The starting design was a 63-residue minibinder modelled against a phosphoribosyl-ATP pyrophosphohydrolase from unclassified Caudoviricetes.

Target sequence: MINQDDIEAMRPRMPHEKVADFIVAFKGSLDPRLWISLIDEELAEYRAETFGTHNHLKELCDLLYVSTGLSLTVPEHIGMLMRDDEREKSLKQQGQVSRALEEGLQYYGEDVFMEAFARVHDSNMSKLDSNGNPILREDGKVMKGPNYKKPDLTDLLEKAA

Starting sequence: NEREREKRERGRESIIEAAMKVTKEQRKRPGEPISDEEAREKVEEVEEEGLFFIFMILLRFAP

The binder's first helix lay along target His16 to Val24 and reached Glu76, while its second rested on target Val74, Pro75 and Ile78. A hydrophobic loop, Leu51 to Ile54, sat between the target helices bearing Ser71 and Gln94, and the third helix placed Phe61 among target Pro15, Leu105, Phe113 and Met114. Structures and outcomes alike were computed, with nothing measured in the laboratory. Each trial was compared with the best design so far, called the reference.

Trial 1 combined A18S+E25P+F53L and was predicted to impair binding severely. In the first helix, Ala18 had touched target His16 and Glu25 target Val24, while loop residue Phe53 had lain against target Leu70, Leu81, Ser90 and Gln94. The variant had no reliable pose. Proline may have disrupted the helix, or leucine underfilled the aromatic site, but the substitutions were not separated.

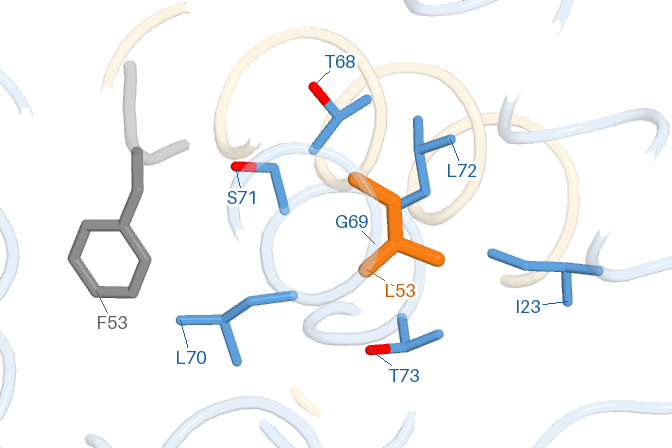
F53L near target Leu70 and Ser71, with the variant overlaid on the earlier pose (old side chain gray, new orange, target residues blue). In every panel, a dashed line is a polar contact in that particular model; the discussion ignores those that don't recur across predictions.

In trial 2, V46I in the second helix sharply decreased predicted affinity. Valine had contacted target Val74, Pro75 and Ile78, and isoleucine lost Pro75. The first helix also gave up contacts with target Thr73 and Glu76, suggesting that one extra carbon in a snug site shifted the binder.

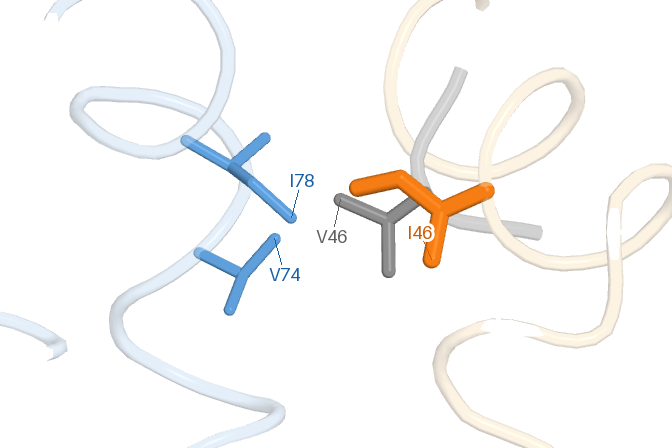
V46I beside target Val74 and Ile78, with the old binder overlaid on the new pose.

Trial 3, K42N, underperformed in silico. Lys42, in the second helix, had only grazed target Pro75 and Glu76. Asparagine hydrogen-bonded to the Pro75 backbone and touched Ile78, but binder Val22 lost target Thr73 and binder Gln26 lost Glu76.

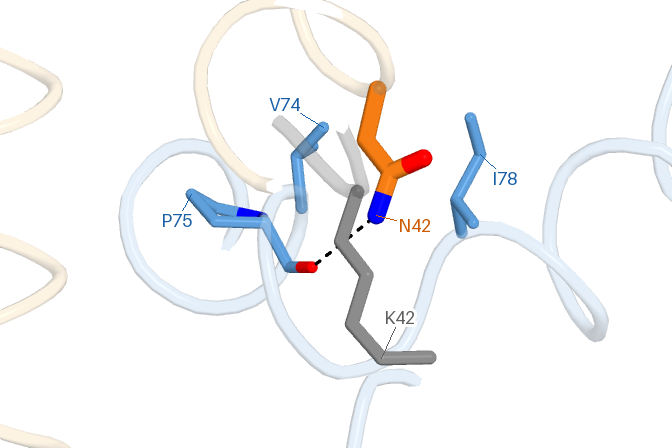
K42N near target Val74, Pro75 and Ile78, with the old binder overlaid on the new pose.

K42R, in trial 4, was also predicted to destabilize the complex. Arginine kept the positive charge, yet it too engaged the target's Pro75 backbone and Ile78 while binder Val22 lost Thr73. With either replacement, closer contact here apparently came at the expense of the first helix.

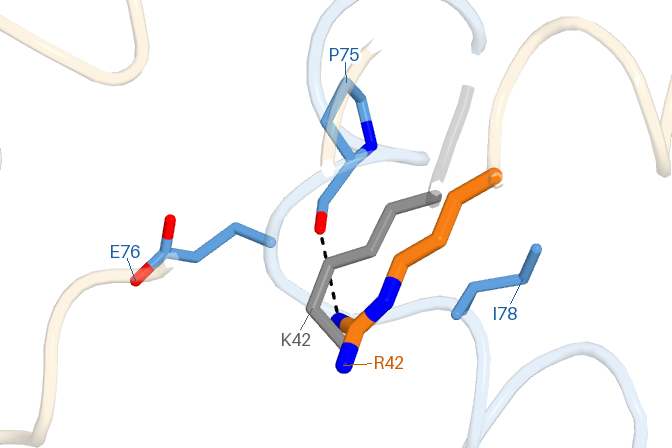
K42R near target Pro75, Glu76 and Ile78, with the old binder overlaid on the new pose.

Predicted affinity decreased with F53E in trial 5. Glutamate contacted only target Gln94, giving up the ring's packing against Leu70, Leu81 and Ser90 and the backbone hydrogen bond to Ser71. A carboxylate was probably a poor match for this partly nonpolar site.

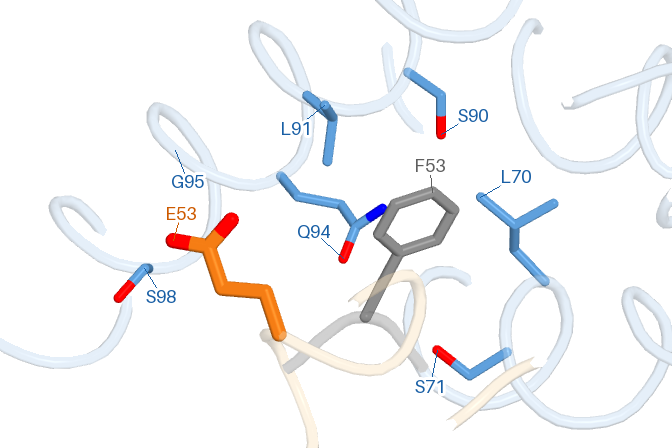
F53E among target Leu70, Ser71, Ser90 and Gln94.

Trial 6 introduced A19G+F52K+F61Y, which underperformed heavily in silico. Ala19 in the first helix had touched target Leu72, Phe52 in the loop had rested on target Ser71, and Phe61 had occupied its hydrophobic pocket. No dependable pose emerged. Glycine loosens helices and the other substitutions added polarity, so any of them could have contributed.

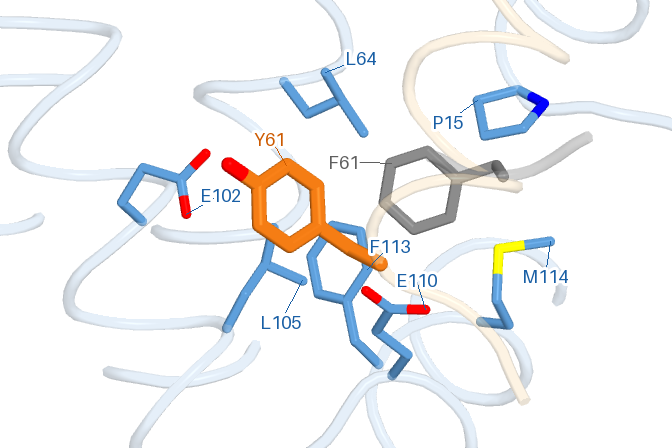
F61Y near target Pro15, Leu105, Phe113 and Met114, with the variant overlaid on the earlier pose.

In trial 7, K21R in the first helix was predicted to improve binding and became the reference. Like lysine, arginine formed a salt bridge with target Asp21 while lying near the like-charged Arg13. It no longer touched target Val24, and binder Gln26 gained a hydrogen bond to the target's Thr73 backbone. The broader guanidinium group may have suited the aspartate, although the contacts did not clearly explain the gain.

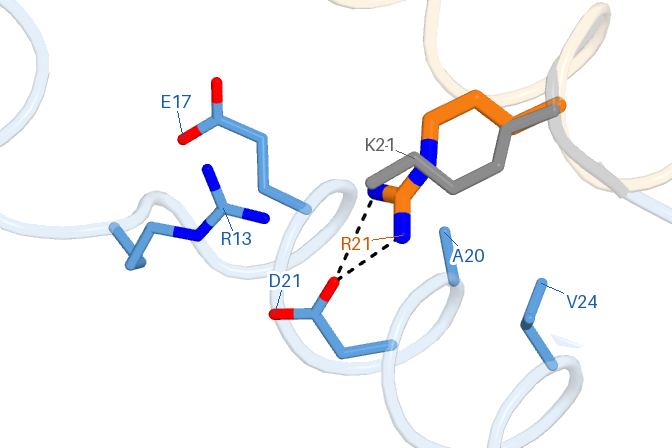
K21R with target Arg13, Ala20, Asp21 and Val24.

F53P, tested in trial 8, was predicted to destabilize the complex greatly. Proline retained only target Gln94, losing Leu70, Ser90 and the backbone hydrogen bond to Ser71. Binder Gln26, Arg29 and Glu49 also lost hydrogen bonds, so in this background the disturbance seemed to spread well beyond the loop.

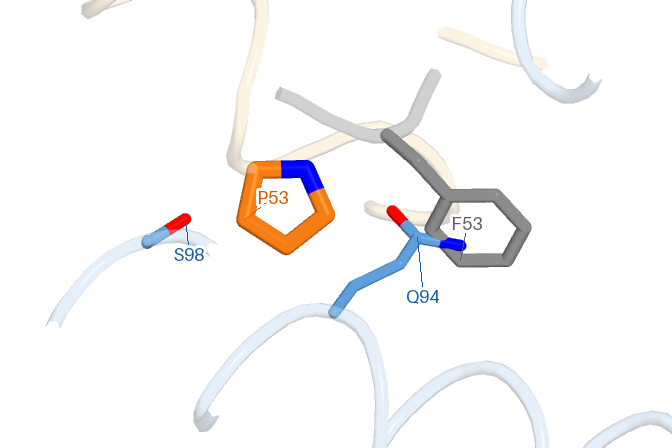
F53P near target Gln94 and Ser98, with the old binder overlaid on the new pose.

Trial 9, F61L in the third helix, decreased predicted affinity. Leucine kept target Leu105, Phe113 and Met114 but traded Pro15 for Glu110. Far away, binder Gln26 lost its hydrogen bonds to the target backbone at Leu30 and Thr73. Since leucine still reached most of the pocket, the cost may have lain partly in these distant changes.

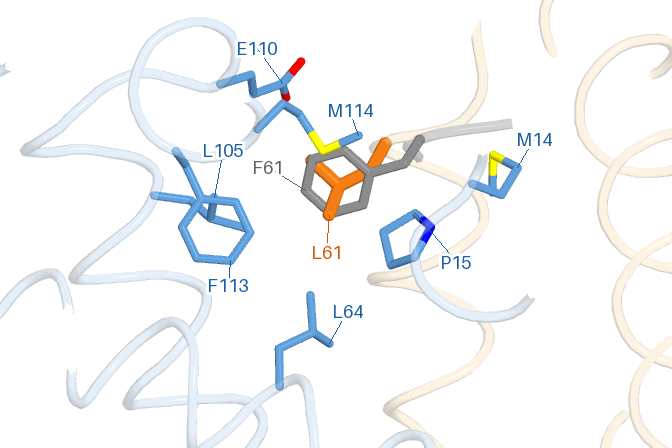
F61L among target Pro15, Leu105, Glu110, Phe113 and Met114.

P30K outperformed the reference in silico in trial 10 and was carried forward with K21R. Pro30, at the end of the first helix, had made no consistent contact with the target. Lysine formed a salt bridge with target Glu76, and neighbouring Arg29 gained a hydrogen bond to the target's Phe26 backbone. A long, positive side chain within reach of an acid plausibly accounted for the gain.

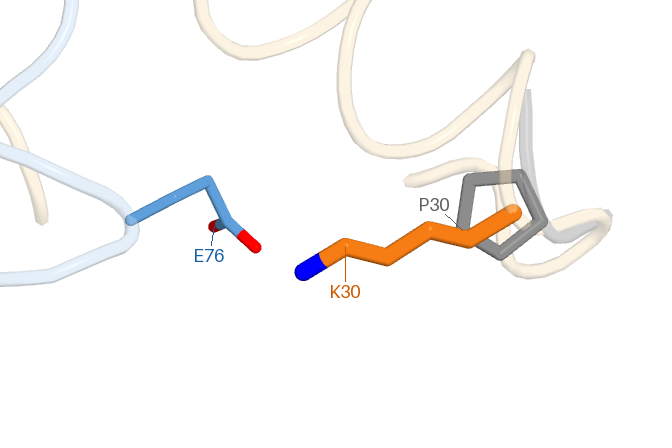
P30K beside target Glu76.

Trial 11 combined Q26L+E45K+F53P and left predicted affinity essentially unchanged, so the reference was retained. Leu26 in the first helix added target Thr73 to glutamine's contacts with Leu30 and Glu76, whereas Lys45 in the second scarcely reached target Ile78, on which glutamate had rested. Unlike in trial 8, Pro53 kept target Leu70 and the backbone hydrogen bond to Ser71. Preserving that arrangement may have mattered more than the aromatic ring itself, though compensation by the other substitutions was also possible.

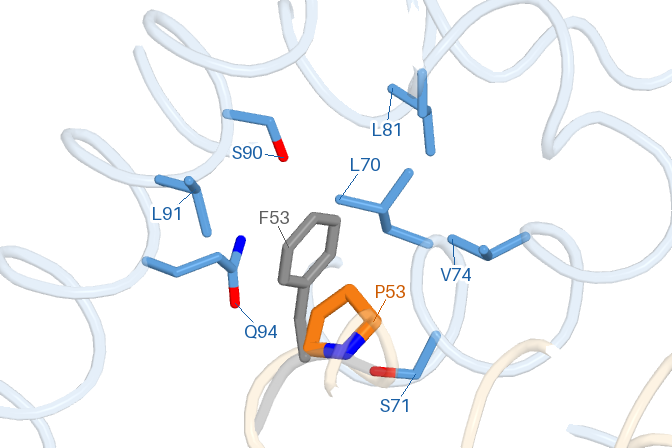
F53P among target Leu70, Ser71, Val74 and Gln94.

In trial 12, the loop substitution L51F was predicted to impair binding. Phenylalanine kept target Arg87 but exchanged Ile78 and Leu81 for Val74 and Met82. Binder Phe53 lost target Leu70, Leu81 and its hydrogen bond to Ser71, suggesting that the bulkier neighbour displaced it.

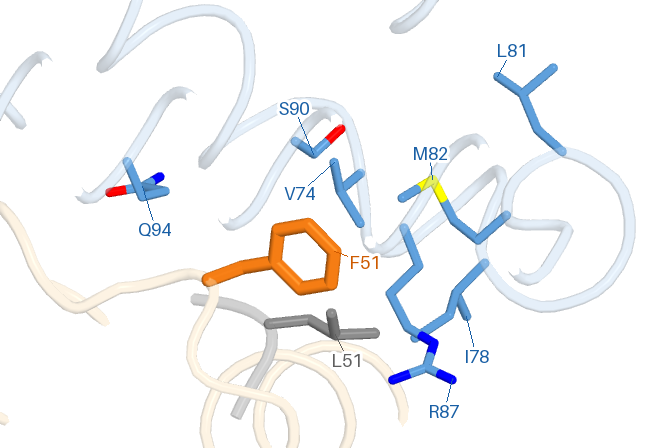
L51F among target Val74, Ile78, Leu81, Met82 and Arg87.

Trial 13, F52Y, likewise underperformed in silico. Tyrosine rested on target Ser71 as phenylalanine had, and its hydroxyl made no new hydrogen bond to the target. Binder Phe53 lost the same contacts as in trial 12, so even a small addition appeared to unsettle the loop. New third-helix contacts with target Glu102 and Glu110 did not compensate.

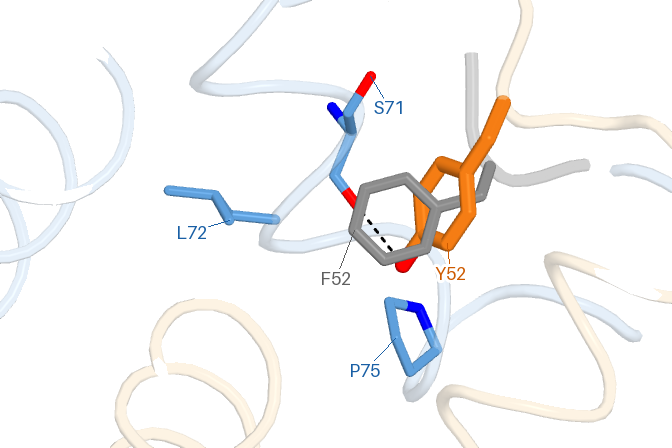
F52Y near target Ser71, Leu72 and Pro75.

With I15R+V22L+I57L in trial 14, predicted affinity decreased steeply. In the first helix, Arg15 stayed against target His16 and added a backbone hydrogen bond, while Leu22 kept target Ala20, Ile23 and Leu72 but lost Thr73. In the third, Leu57 traded target Leu101 for Glu102. Binder Arg29 also lost hydrogen bonds to the target backbone. Poorer nonpolar fit was a plausible cause, but no single substitution could be blamed.

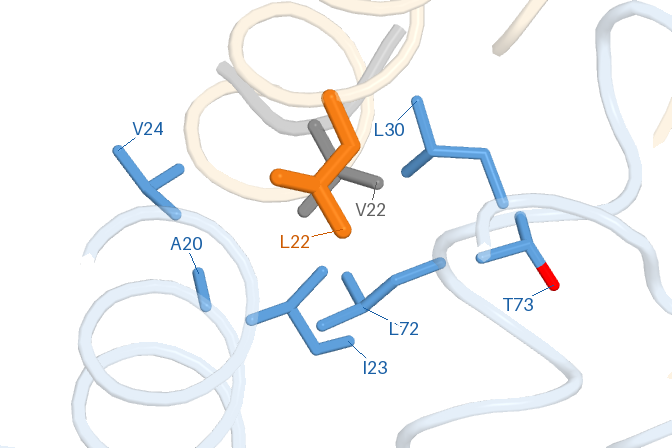
V22L among target Ala20, Ile23, Leu72 and Thr73.

Trial 15, Q26L+F61L+P63M, was predicted to stabilize the complex and became the reference. Leu26 lay against target Thr73 and Glu76, where glutamine had touched Leu30 and Glu76. Leu61 lost target Phe113 and gained Glu110 but, unlike in trial 9, held on to Pro15. At the C-terminus, Met63 had no lasting contact, whereas proline had touched target Met14. Because F61L alone had underperformed in an earlier background, its effect probably depended on context, and the gain could be credited only to the combination.

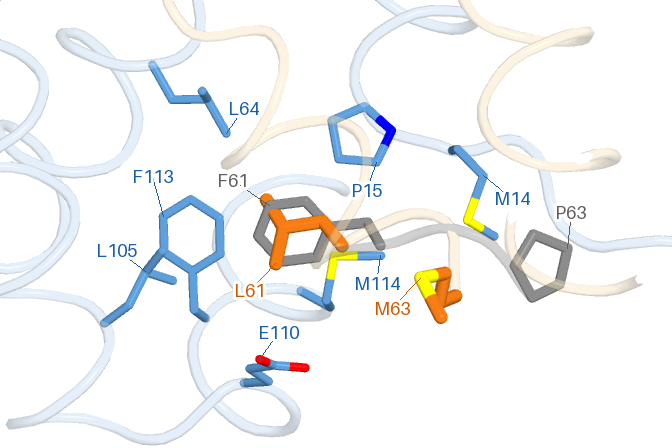
F61L+P63M near target Met14, Pro15, Leu105, Glu110 and Met114.

I54V, in trial 16, made no appreciable difference in silico and was not kept. The smaller loop residue retained target Ser67 and exchanged Thr68 for Leu64. Binder Leu58 also gained target Leu64, while binder Leu61 lost target Pro15 and Leu105, so gains and losses may have balanced.

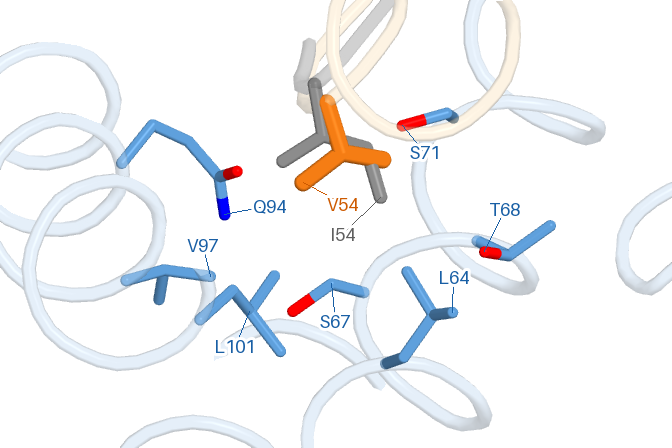
I54V near target Leu64, Ser67 and Thr68.

The best design overall was that of trial 15, carrying K21R+Q26L+P30K+F61L+P63M. It had a confidently modelled interface and far outperformed the starting design in silico.

Final sequence: NEREREKRERGRESIIEAAMRVTKELRKRKGEPISDEEAREKVEEVEEEGLFFIFMILLRLAM

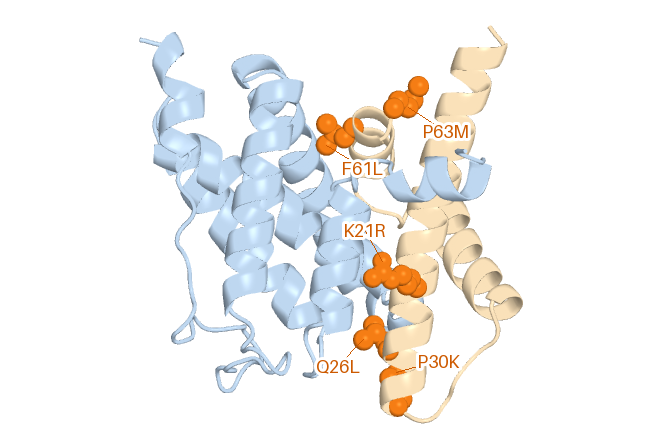
The final complex, with the target pale blue, the binder pale orange and the side chains that differ from the start as orange spheres.

Overall, the predictions favored a closely fitted hydrophobic centre with positive charges beside it. The centre comprised binder Val22 against target Ala20, Ile23, Leu72 and Thr73, binder Val46 against target Val74, Pro75 and Ile78, and the loop of Leu51, Phe52 and Phe53. Phenylalanine was the most dependable residue at 53, and every posed variant that lost this position's contact with target Leu70 and hydrogen bond to Ser71 underperformed. Binder position 54 accepted isoleucine or valine, while 61 suited phenylalanine or, in the right context, leucine against target Pro15, Leu105 and Met114.

Around this centre, the predictions favored binder Arg21 facing target Asp21 and binder Lys30 facing target Glu76, with Leu26 supported only in combination. They disfavored larger side chains at binder positions 46, 51 and 52, an acid at 53, and asparagine or arginine at 42, where new local contacts came with losses along the first helix.